The target is a Nudix hydrolase domain-containing protein from Streptomyces.

Target sequence: MASVGTPGLHDPGRLVGRDRAVGGEPVTNPGTHHPGTPLIARVLLTDATNRVLIVHTIGSVPRWILPGGLVDAQESPRAAARREVQEELGLDVEVGPLLTQEWTPPRTPGRRARLTFYFTGPQLSHEDVARIALQETEVDAMAWAERDRARELLPTTVALHVGGPLHAYSGSTYYFEHPPRREHDHLID

Starting minibinder sequence: MKRRRARFRASFGGRLREVEATLYDDGSVDTIYRLRARRNLPPVGSASSHAEVIAAARRVARRR

The predicted pose of the binder on its target:
């Protein structure tokens, strides 16, 4: 009765496809054995005067940043963007079109490269702005700033995606790849 | 372009916030809202909207 591991269409003691790859190689599923790349999702939110919302994080590297964060397992980047806005700001918003995909090489030894998705968000109503409830465990400030001021506060690489030449053709998605890292770059997740 | 600054405490969204406002000559205003308000800043009461915060910033800036 111990038919574990036998090639059968109906082996109920085994999860089909979990530890086996099509084509006969054991313990291979490309999705489970290949190095993963962390995904990050961020959202560009504005108010009625076209000022950009940025938040200041408390974590190990405090900084101004667009609302957002890491994409969870089995979560799409768009869903993560919506969830992070809910967590950080207490708002449930419709996340709009993708502006940019951004590749970032590793910053420190042992850290992985990452892919960041920058989405458009809605223009927030006055009522939405009044309802913002910052996630005090992660965020200690928010700012509504004209785009030039926002770019001064943001890390240089994030600032690229907040107004300026790259945004002159809004409505087009752009892939951006950062060059190999210099020690003074401000790109940190 | 000349810039004026105002720093004050206001209740906004039901929470006490420190506000730093930068007022530009063209009438536009940038704002920073911080969760922890320093006690030595002037209080300006509650505000039910971002526009009321901006109005408060203009009043504080005039007192300088």
């Amino acid at each position: 009765m111990a038919s574990v591991g036998t090639p059968g269409l109906h082996d109920p003691g085994r999860l089909v496809g979990r530890d086996r790859a099509v084509g006969g190689e054991p313990v291979t599923n490309p999705g489970t054995h290949h190095p993963g790349t962390p995904l990050i999702a961020r959202v560009l939110l504005t108010d009625a005067t076209n000022r950009v919302l940025i938040v200041h994080t408390i974590g190990s590297v405090p900084r101004w940043i667009l609302p957002g964060g890491l994409v969870d397992a089995q979560e799409s980047p768009r869903a993560a963007a919506r969830r992070e806005v809910q967590e950080e700001l207490g708002l449930d918003v419709e996340v709009g079109p993708l502006l940019t995909q951004e590749w970032t090489p590793p910053r420190t030894p042992g850290r992985r490269a990452r892919l960041t998705f920058y989405f458009t968000g809605p223009q927030l109503s006055h009522e939405d702005v009044a309802r913002i409830a910052l996630q005090e465990t992660e965020v200690d400030a928010m700012a509504w700033a004209e785009r030039d001021r926002a770019r001064e506060l943001l890390p240089t690489t994030v600032a690229l995606h907040v107004g300026g030449p790259l945004h002159a053709y809004s409505g087009s998605t752009y892939y951006f790849e950062h060059p190999p890292r210099r020690e003074h770059d401000h790109l940190i997740d | 372009m000349k810039r004026r600054r105002a720093r004050f405490r206001a209740s906004f969204g039901g929470r006490l916030r420190e506000v730093e406002a930068t007022l530009y000559d063209d009438g536009s205003v940038d704002t920073i809202y911080r969760l922890r308000a320093r006690r030595n800043l002037p209080p300006v009461g509650s505000a039910s909207s971002h526009a009321e915060v901006i109005a408060a910033a203009r009043r504080v800036a005039r007192r300088r």

All structures and binding outcomes described here were computed rather than measured.

The first variant substituted R to L at position 5, in the binder's first strand, where arginine lay near the like-charged R149 of the target. The change was predicted to be neutral for binding. L5 made no lasting contact, suggesting that the repulsion had mattered little. The starting design remained the incumbent.

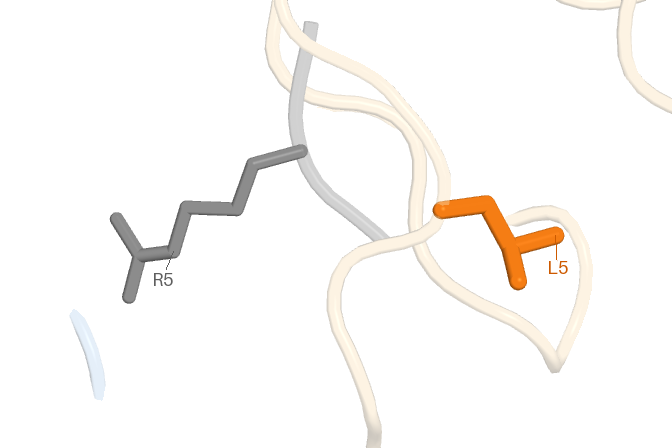
R to L at position 5, with the old binder overlaid on the new pose, the old side chain gray and the new one orange; target residues, blue in other close-ups, are too distant to appear. Throughout, dashed lines are the polar contacts of just the one model drawn; only those that persist from model to model count as bonds in the text.

The next variant combined R to A at position 15, in the second strand, with I to T at position 32, in the third. R15 had formed a salt bridge with target E136, and I32 had rested against target W64 and A143. The pair appeared detrimental to predicted binding and was discarded. A15 lost the bridge, while T32 kept the same neighbors. Either the missing charge or a polar group beside tryptophan could have been responsible.

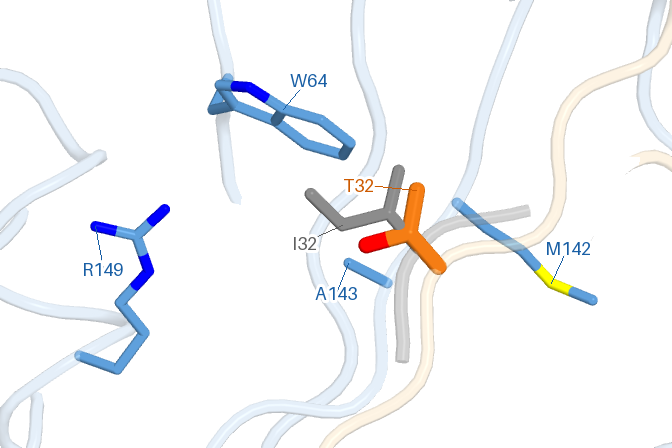
I to T at position 32, with target W64, M142, A143 and R149.

In the third strand, S to Y at position 28 was paired with T to Q at position 31. S28 had hydrogen-bonded to target R51, and T31 had paired its backbone with that of target W144. With these substitutions, the modelled association seemed to deteriorate sharply, and both were dropped. No reliable pose emerged. Tyrosine may have been too bulky, or glutamine may have supported the strand less well than β-branched threonine.

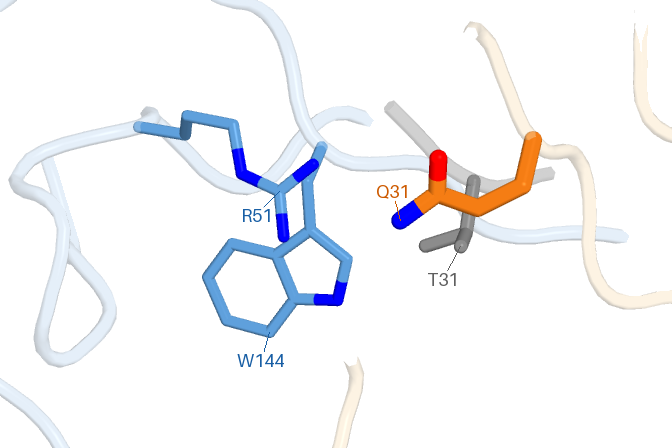
T to Q at position 31, with target R51 and W144.

V to A at position 29 shortened a third-strand residue whose backbone hydrogen-bonded to target R51. The change was predicted to help binding, and the variant became the incumbent. A29 kept that bond, and binder Y24 gained one to target E146. The smaller side chain may have let the sheet settle more closely.

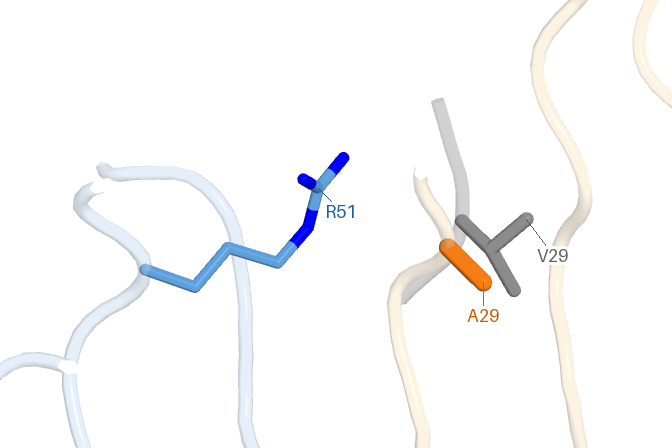
V to A at position 29, with target R51.

S to V at position 28 was then combined with R to K at position 34. S28 bonded to target R51, whereas R34, further along the strand, only grazed target W64, D140 and A141. The pair appeared highly detrimental to predicted binding and was rejected. The complex could not be modelled with confidence. As lysine preserved the charge, losing serine's small polar side chain was a plausible, unproven cause.

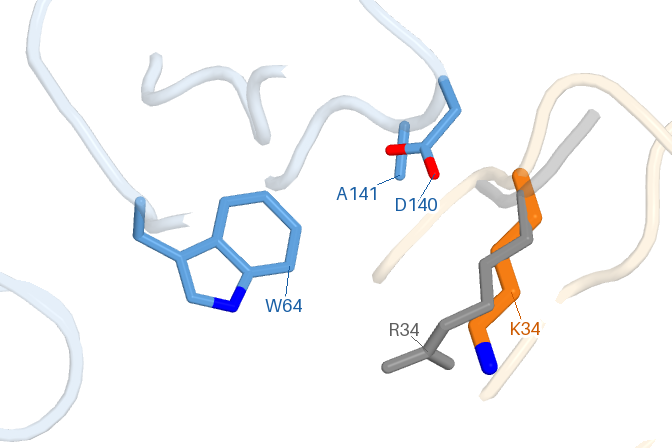
R to K at position 34, with target W64, D140 and A141.

Another variant joined S to T at position 28, again the partner of target R51, with H to L at position 50, a helix residue lying against target V129 and W144. With this pair, the computed association seemed to improve greatly, and both substitutions entered the incumbent. T28 touched target E146 and hydrogen-bonded to R149. L50 contacted target D47, V129 and W144, while binder F12 gained target V129 and M142. Leucine probably suited this largely nonpolar patch, and threonine retained a hydroxyl on a small side chain, but their contributions could not be separated. The gain came despite the loss of binder R15's salt bridge and the hydrogen bonds of Y24 and A29.

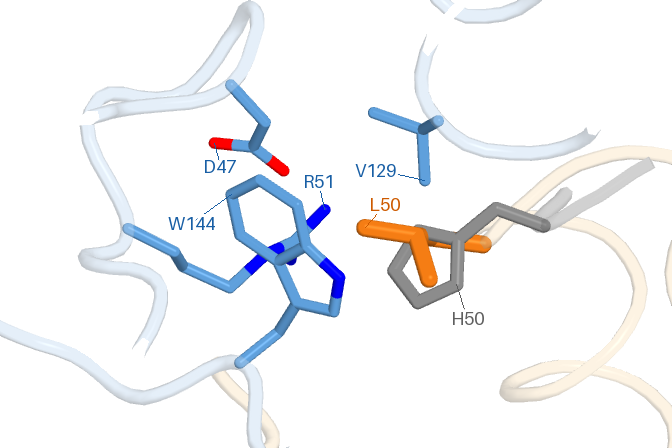
H to L at position 50, with target D47, R51, V129 and W144.

In the second strand, R to F at position 17 accompanied Y to H at position 24. R17 had brushed target I132 and L134, and Y24 had lain against target R149. The changes were predicted to hurt binding severely and were not kept. F17 settled against target L134, but H24 left R149 and only skimmed R51. Losing an aromatic face beside that arginine may have outweighed the new hydrophobic contact.

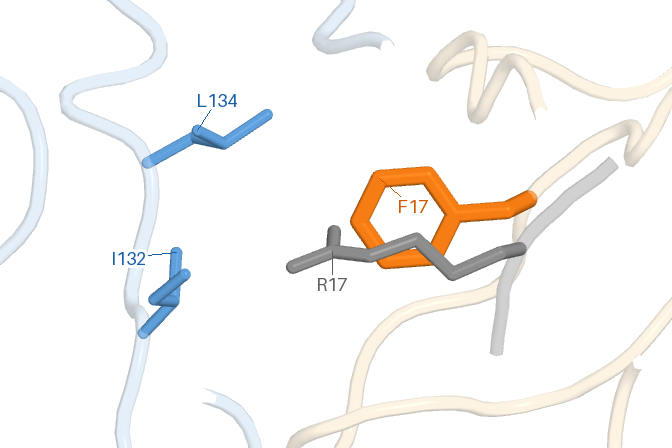
R to F at position 17, with target I132 and L134.

T to I at position 31 was tested with L to E at position 50. T31 paired with the backbone of target W144, and L50 contacted target D47, V129 and W144. The combination appeared strongly detrimental to predicted binding and was discarded. It yielded no dependable pose. Glutamate would have brought a negative charge beside D47 and into a nonpolar patch, a likely penalty, although isoleucine could have contributed.

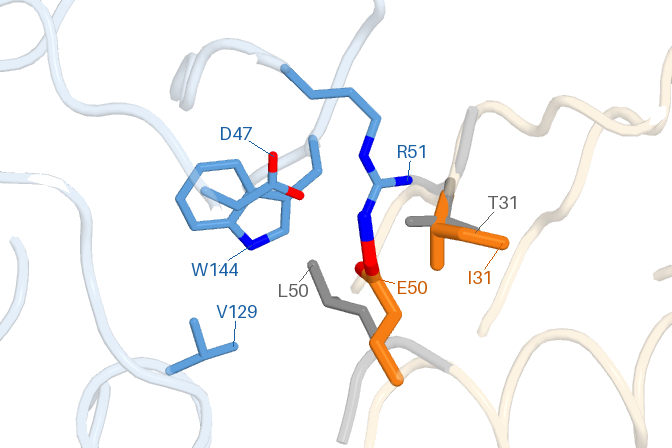
L to E at position 50 and T to I at position 31, with target D47, R51, V129 and W144.

I to L at position 32 altered only the branching of a side chain resting on target W64. With this substitution, the modelled association seemed to deteriorate greatly, so isoleucine stayed. L32 touched target W64 and A143, while binder Y24 and T28 lost their packing against target R149 and E146, respectively. Leucine's shape may have displaced the sheet, although the contacts did not explain so large an effect.

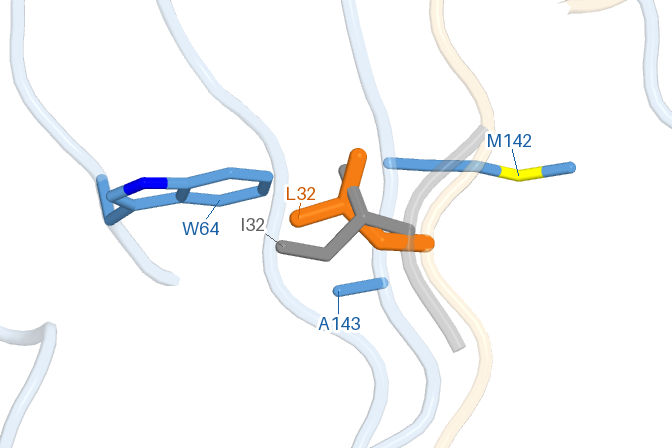
I to L at position 32, with target W64, M142 and A143.

R to L at position 17 was combined with Y to D at position 33. R17 lay at the fringe of target I132 and L134. Y33, in the third strand, paired with the backbone of target M142 and covered the M142 and W144 side chains. The changes were predicted to hurt binding greatly and were dropped. No trustworthy pose was found. Aspartate, charged and poorly suited to strands, was the likelier culprit on this hydrophobic surface.

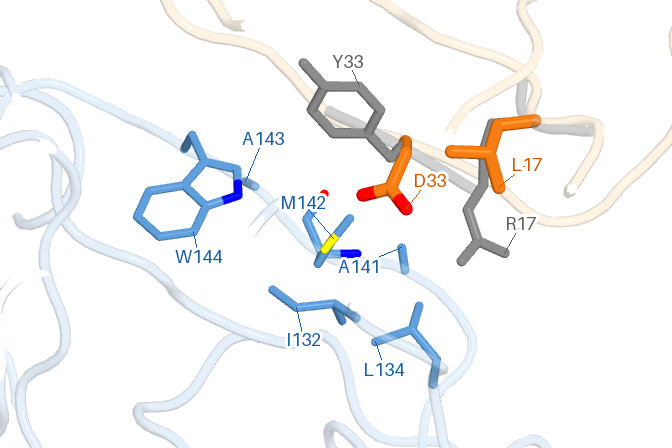
Y to D at position 33 and R to L at position 17, overlaid on the incumbent's pose, with target residues including I132, L134, M142 and W144.

The same sites then received R to W at position 17, beside target I132 and L134, and Y to F at position 33, over target M142 and W144. The pair appeared beneficial to predicted binding and was carried into the incumbent. W17 lay against target L134 and M142, F33 kept tyrosine's contacts, and binder R15 regained its salt bridge to target E136. Together, the rings probably covered the nonpolar surface better.

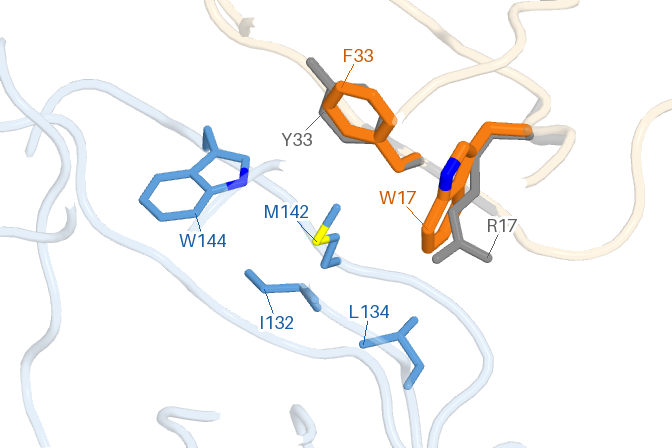
Y to F at position 33 and R to W at position 17, with target I132, L134, M142 and W144.

G to M at position 13 was paired with F to I at position 33. G13, in a loop, had grazed target A130, and F33 had covered target M142 and W144. With these substitutions, the computed association seemed to deteriorate sharply, and neither was retained. The binder could not be placed reliably. The loop may have needed glycine's flexibility, or isoleucine may have been a poor replacement for the ring.

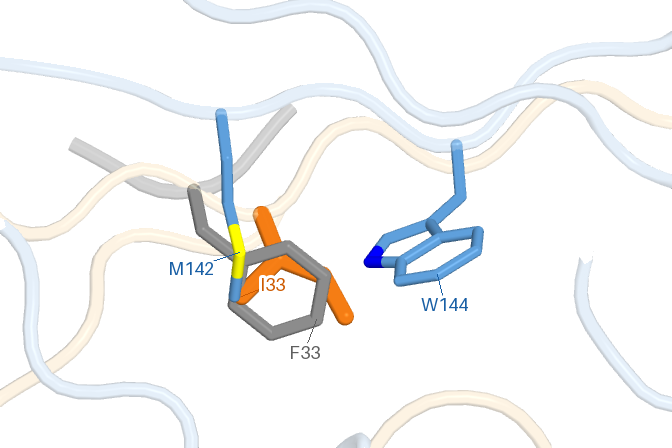
F to I at position 33, overlaid on the incumbent's pose, with target M142 and W144.

T to I at position 31 was next tried with F to Y at position 33, altering residues that paired with the backbones of target W144 and M142, respectively. The changes were predicted to hurt binding, and the incumbent stood. Both pairings and the ring's contacts persisted, leaving the decline unexplained. Removing one hydroxyl, restoring the other, or both may have been unfavorable.

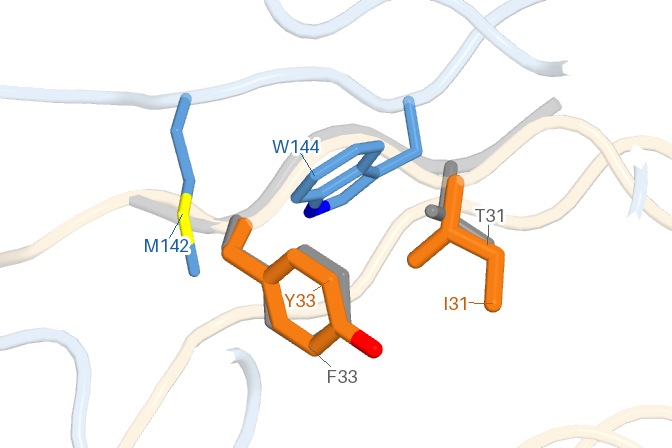
F to Y at position 33 and T to I at position 31, with target M142 and W144.

R to D at position 3 accompanied D to M at position 30. R3, in the first strand, had no persistent target contact. D30, in the third, touched target A145, hydrogen-bonded to the E146 backbone and formed a salt bridge with R149. The pair appeared inconsequential for predicted binding and was not adopted. D3 made no steady contact either, while M30 lay against target A145, R149 and L153. This packing, and a new bridge from binder D26 to R149, may have compensated for the lost polar bonds.

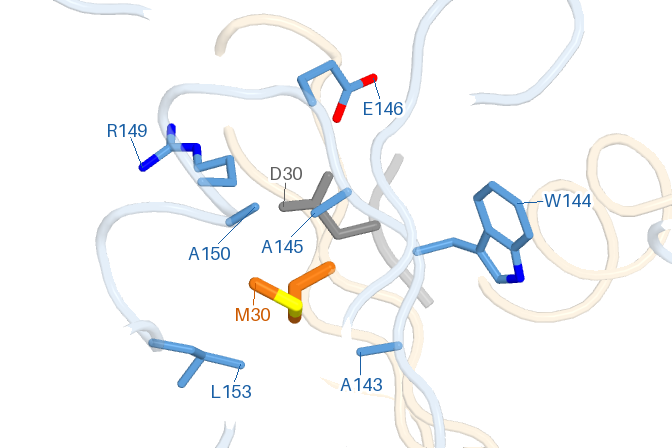
D to M at position 30, with target residues including A145, E146, R149 and L153.

L to Y at position 50 enlarged the helix residue contacting target D47, V129 and W144. With this substitution, the modelled association seemed to deteriorate, and leucine was kept. Y50 made only glancing contact with those residues, suggesting that its long, rigid side chain fitted the patch poorly.

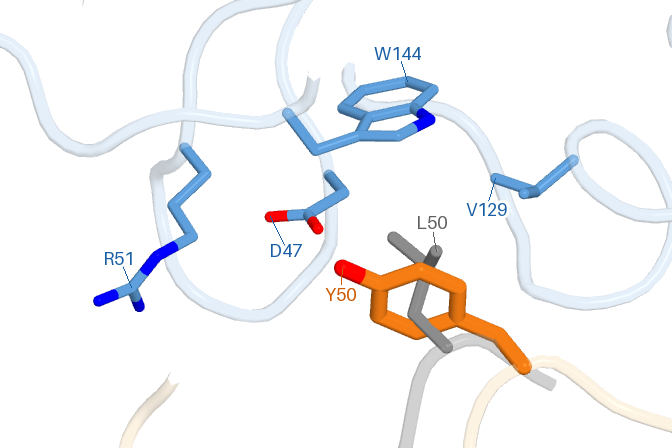
L to Y at position 50, with target D47, R51, V129 and W144.

R to A at position 3, a site without steady contacts, was combined with I to A at position 32, which rested on target W64. The changes were predicted to be neutral for binding, leaving the incumbent in place. A3 stayed uninvolved, and A32 only brushed target M142 and A143. The W64 contact therefore seemed dispensable, implying that leucine had suffered from an awkward shape. Binder R15 also lost its salt bridge without evident cost.

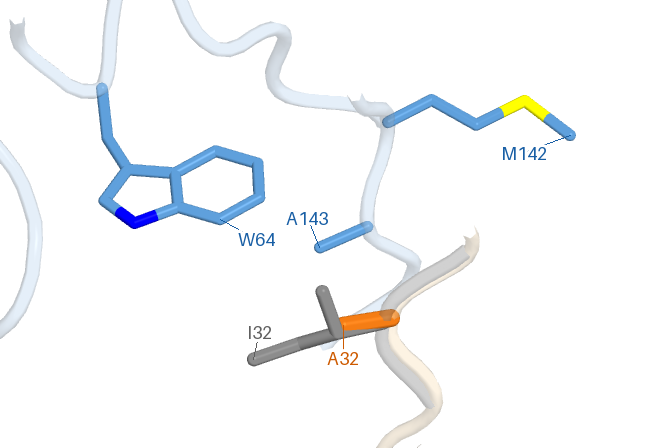
I to A at position 32, with target W64, M142 and A143.

F to I at position 33 was joined with L to Y at position 50. Both original residues touched target W144, with F33 also contacting M142, and L50 also contacting D47 and V129. The pair appeared highly detrimental to predicted binding and was rejected. The pose shifted: I33 kept M142 but lost W144, and Y50 moved to target I132, L134 and M142. Binder F12 also left target V129 and A130. The hydrophobic cluster had apparently rearranged into a poorer fit.

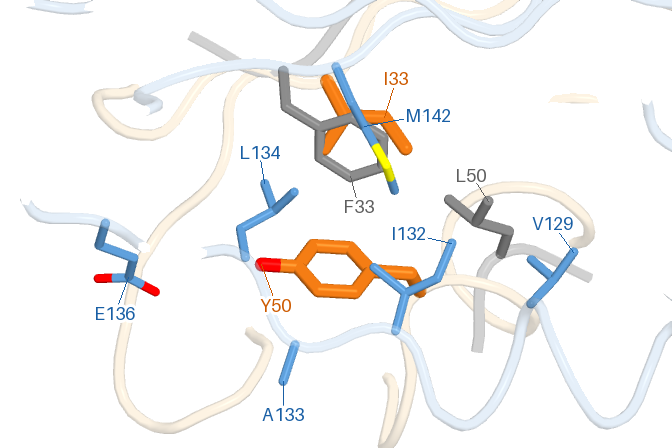
L to Y at position 50 and F to I at position 33, with the old binder overlaid on the new pose and target residues including V129, I132, L134 and M142.

The best design carried R to W at position 17, S to T at 28, V to A at 29, Y to F at 33 and H to L at 50. Its interface was modelled with confidence, and its predicted binding was far better than that of the starting design.

Final sequence: MKRRRARFRASFGGRLWEVEATLYDDGTADTIFRLRARRNLPPVGSASSLAEVIAAARRVARRR

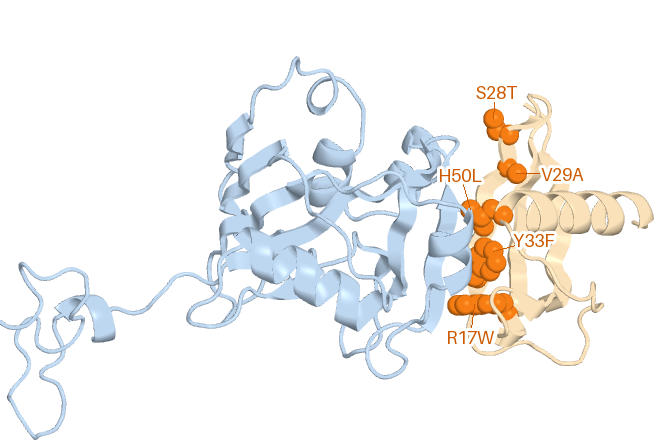
The final complex, with the target pale blue, the binder pale orange and the substituted side chains as orange spheres.

Overall, the predictions favored a binder whose backbone paired with target W144, M142 and D140 through positions 31, 33 and 35. Around that pairing, they favored hydrophobic side chains on target V129, L134, M142 and W144: aromatic rings at binder positions 12, 17 and 33, and leucines at 35 and 50. Near target E146 and R149, the preferred designs had tyrosine at 24, a small hydroxyl-bearing residue at 28 and alanine at 29, while position 30 accepted aspartate or methionine. Individual salt bridges seemed less important than fit.

The predictions argued against leucine at binder position 32 and tyrosine at 50. Less certainly, since these came in pairs, they disfavored acidic residues at 33 or 50, tyrosine or valine at 28, and the loss of Y24, T31 or the ring at 33.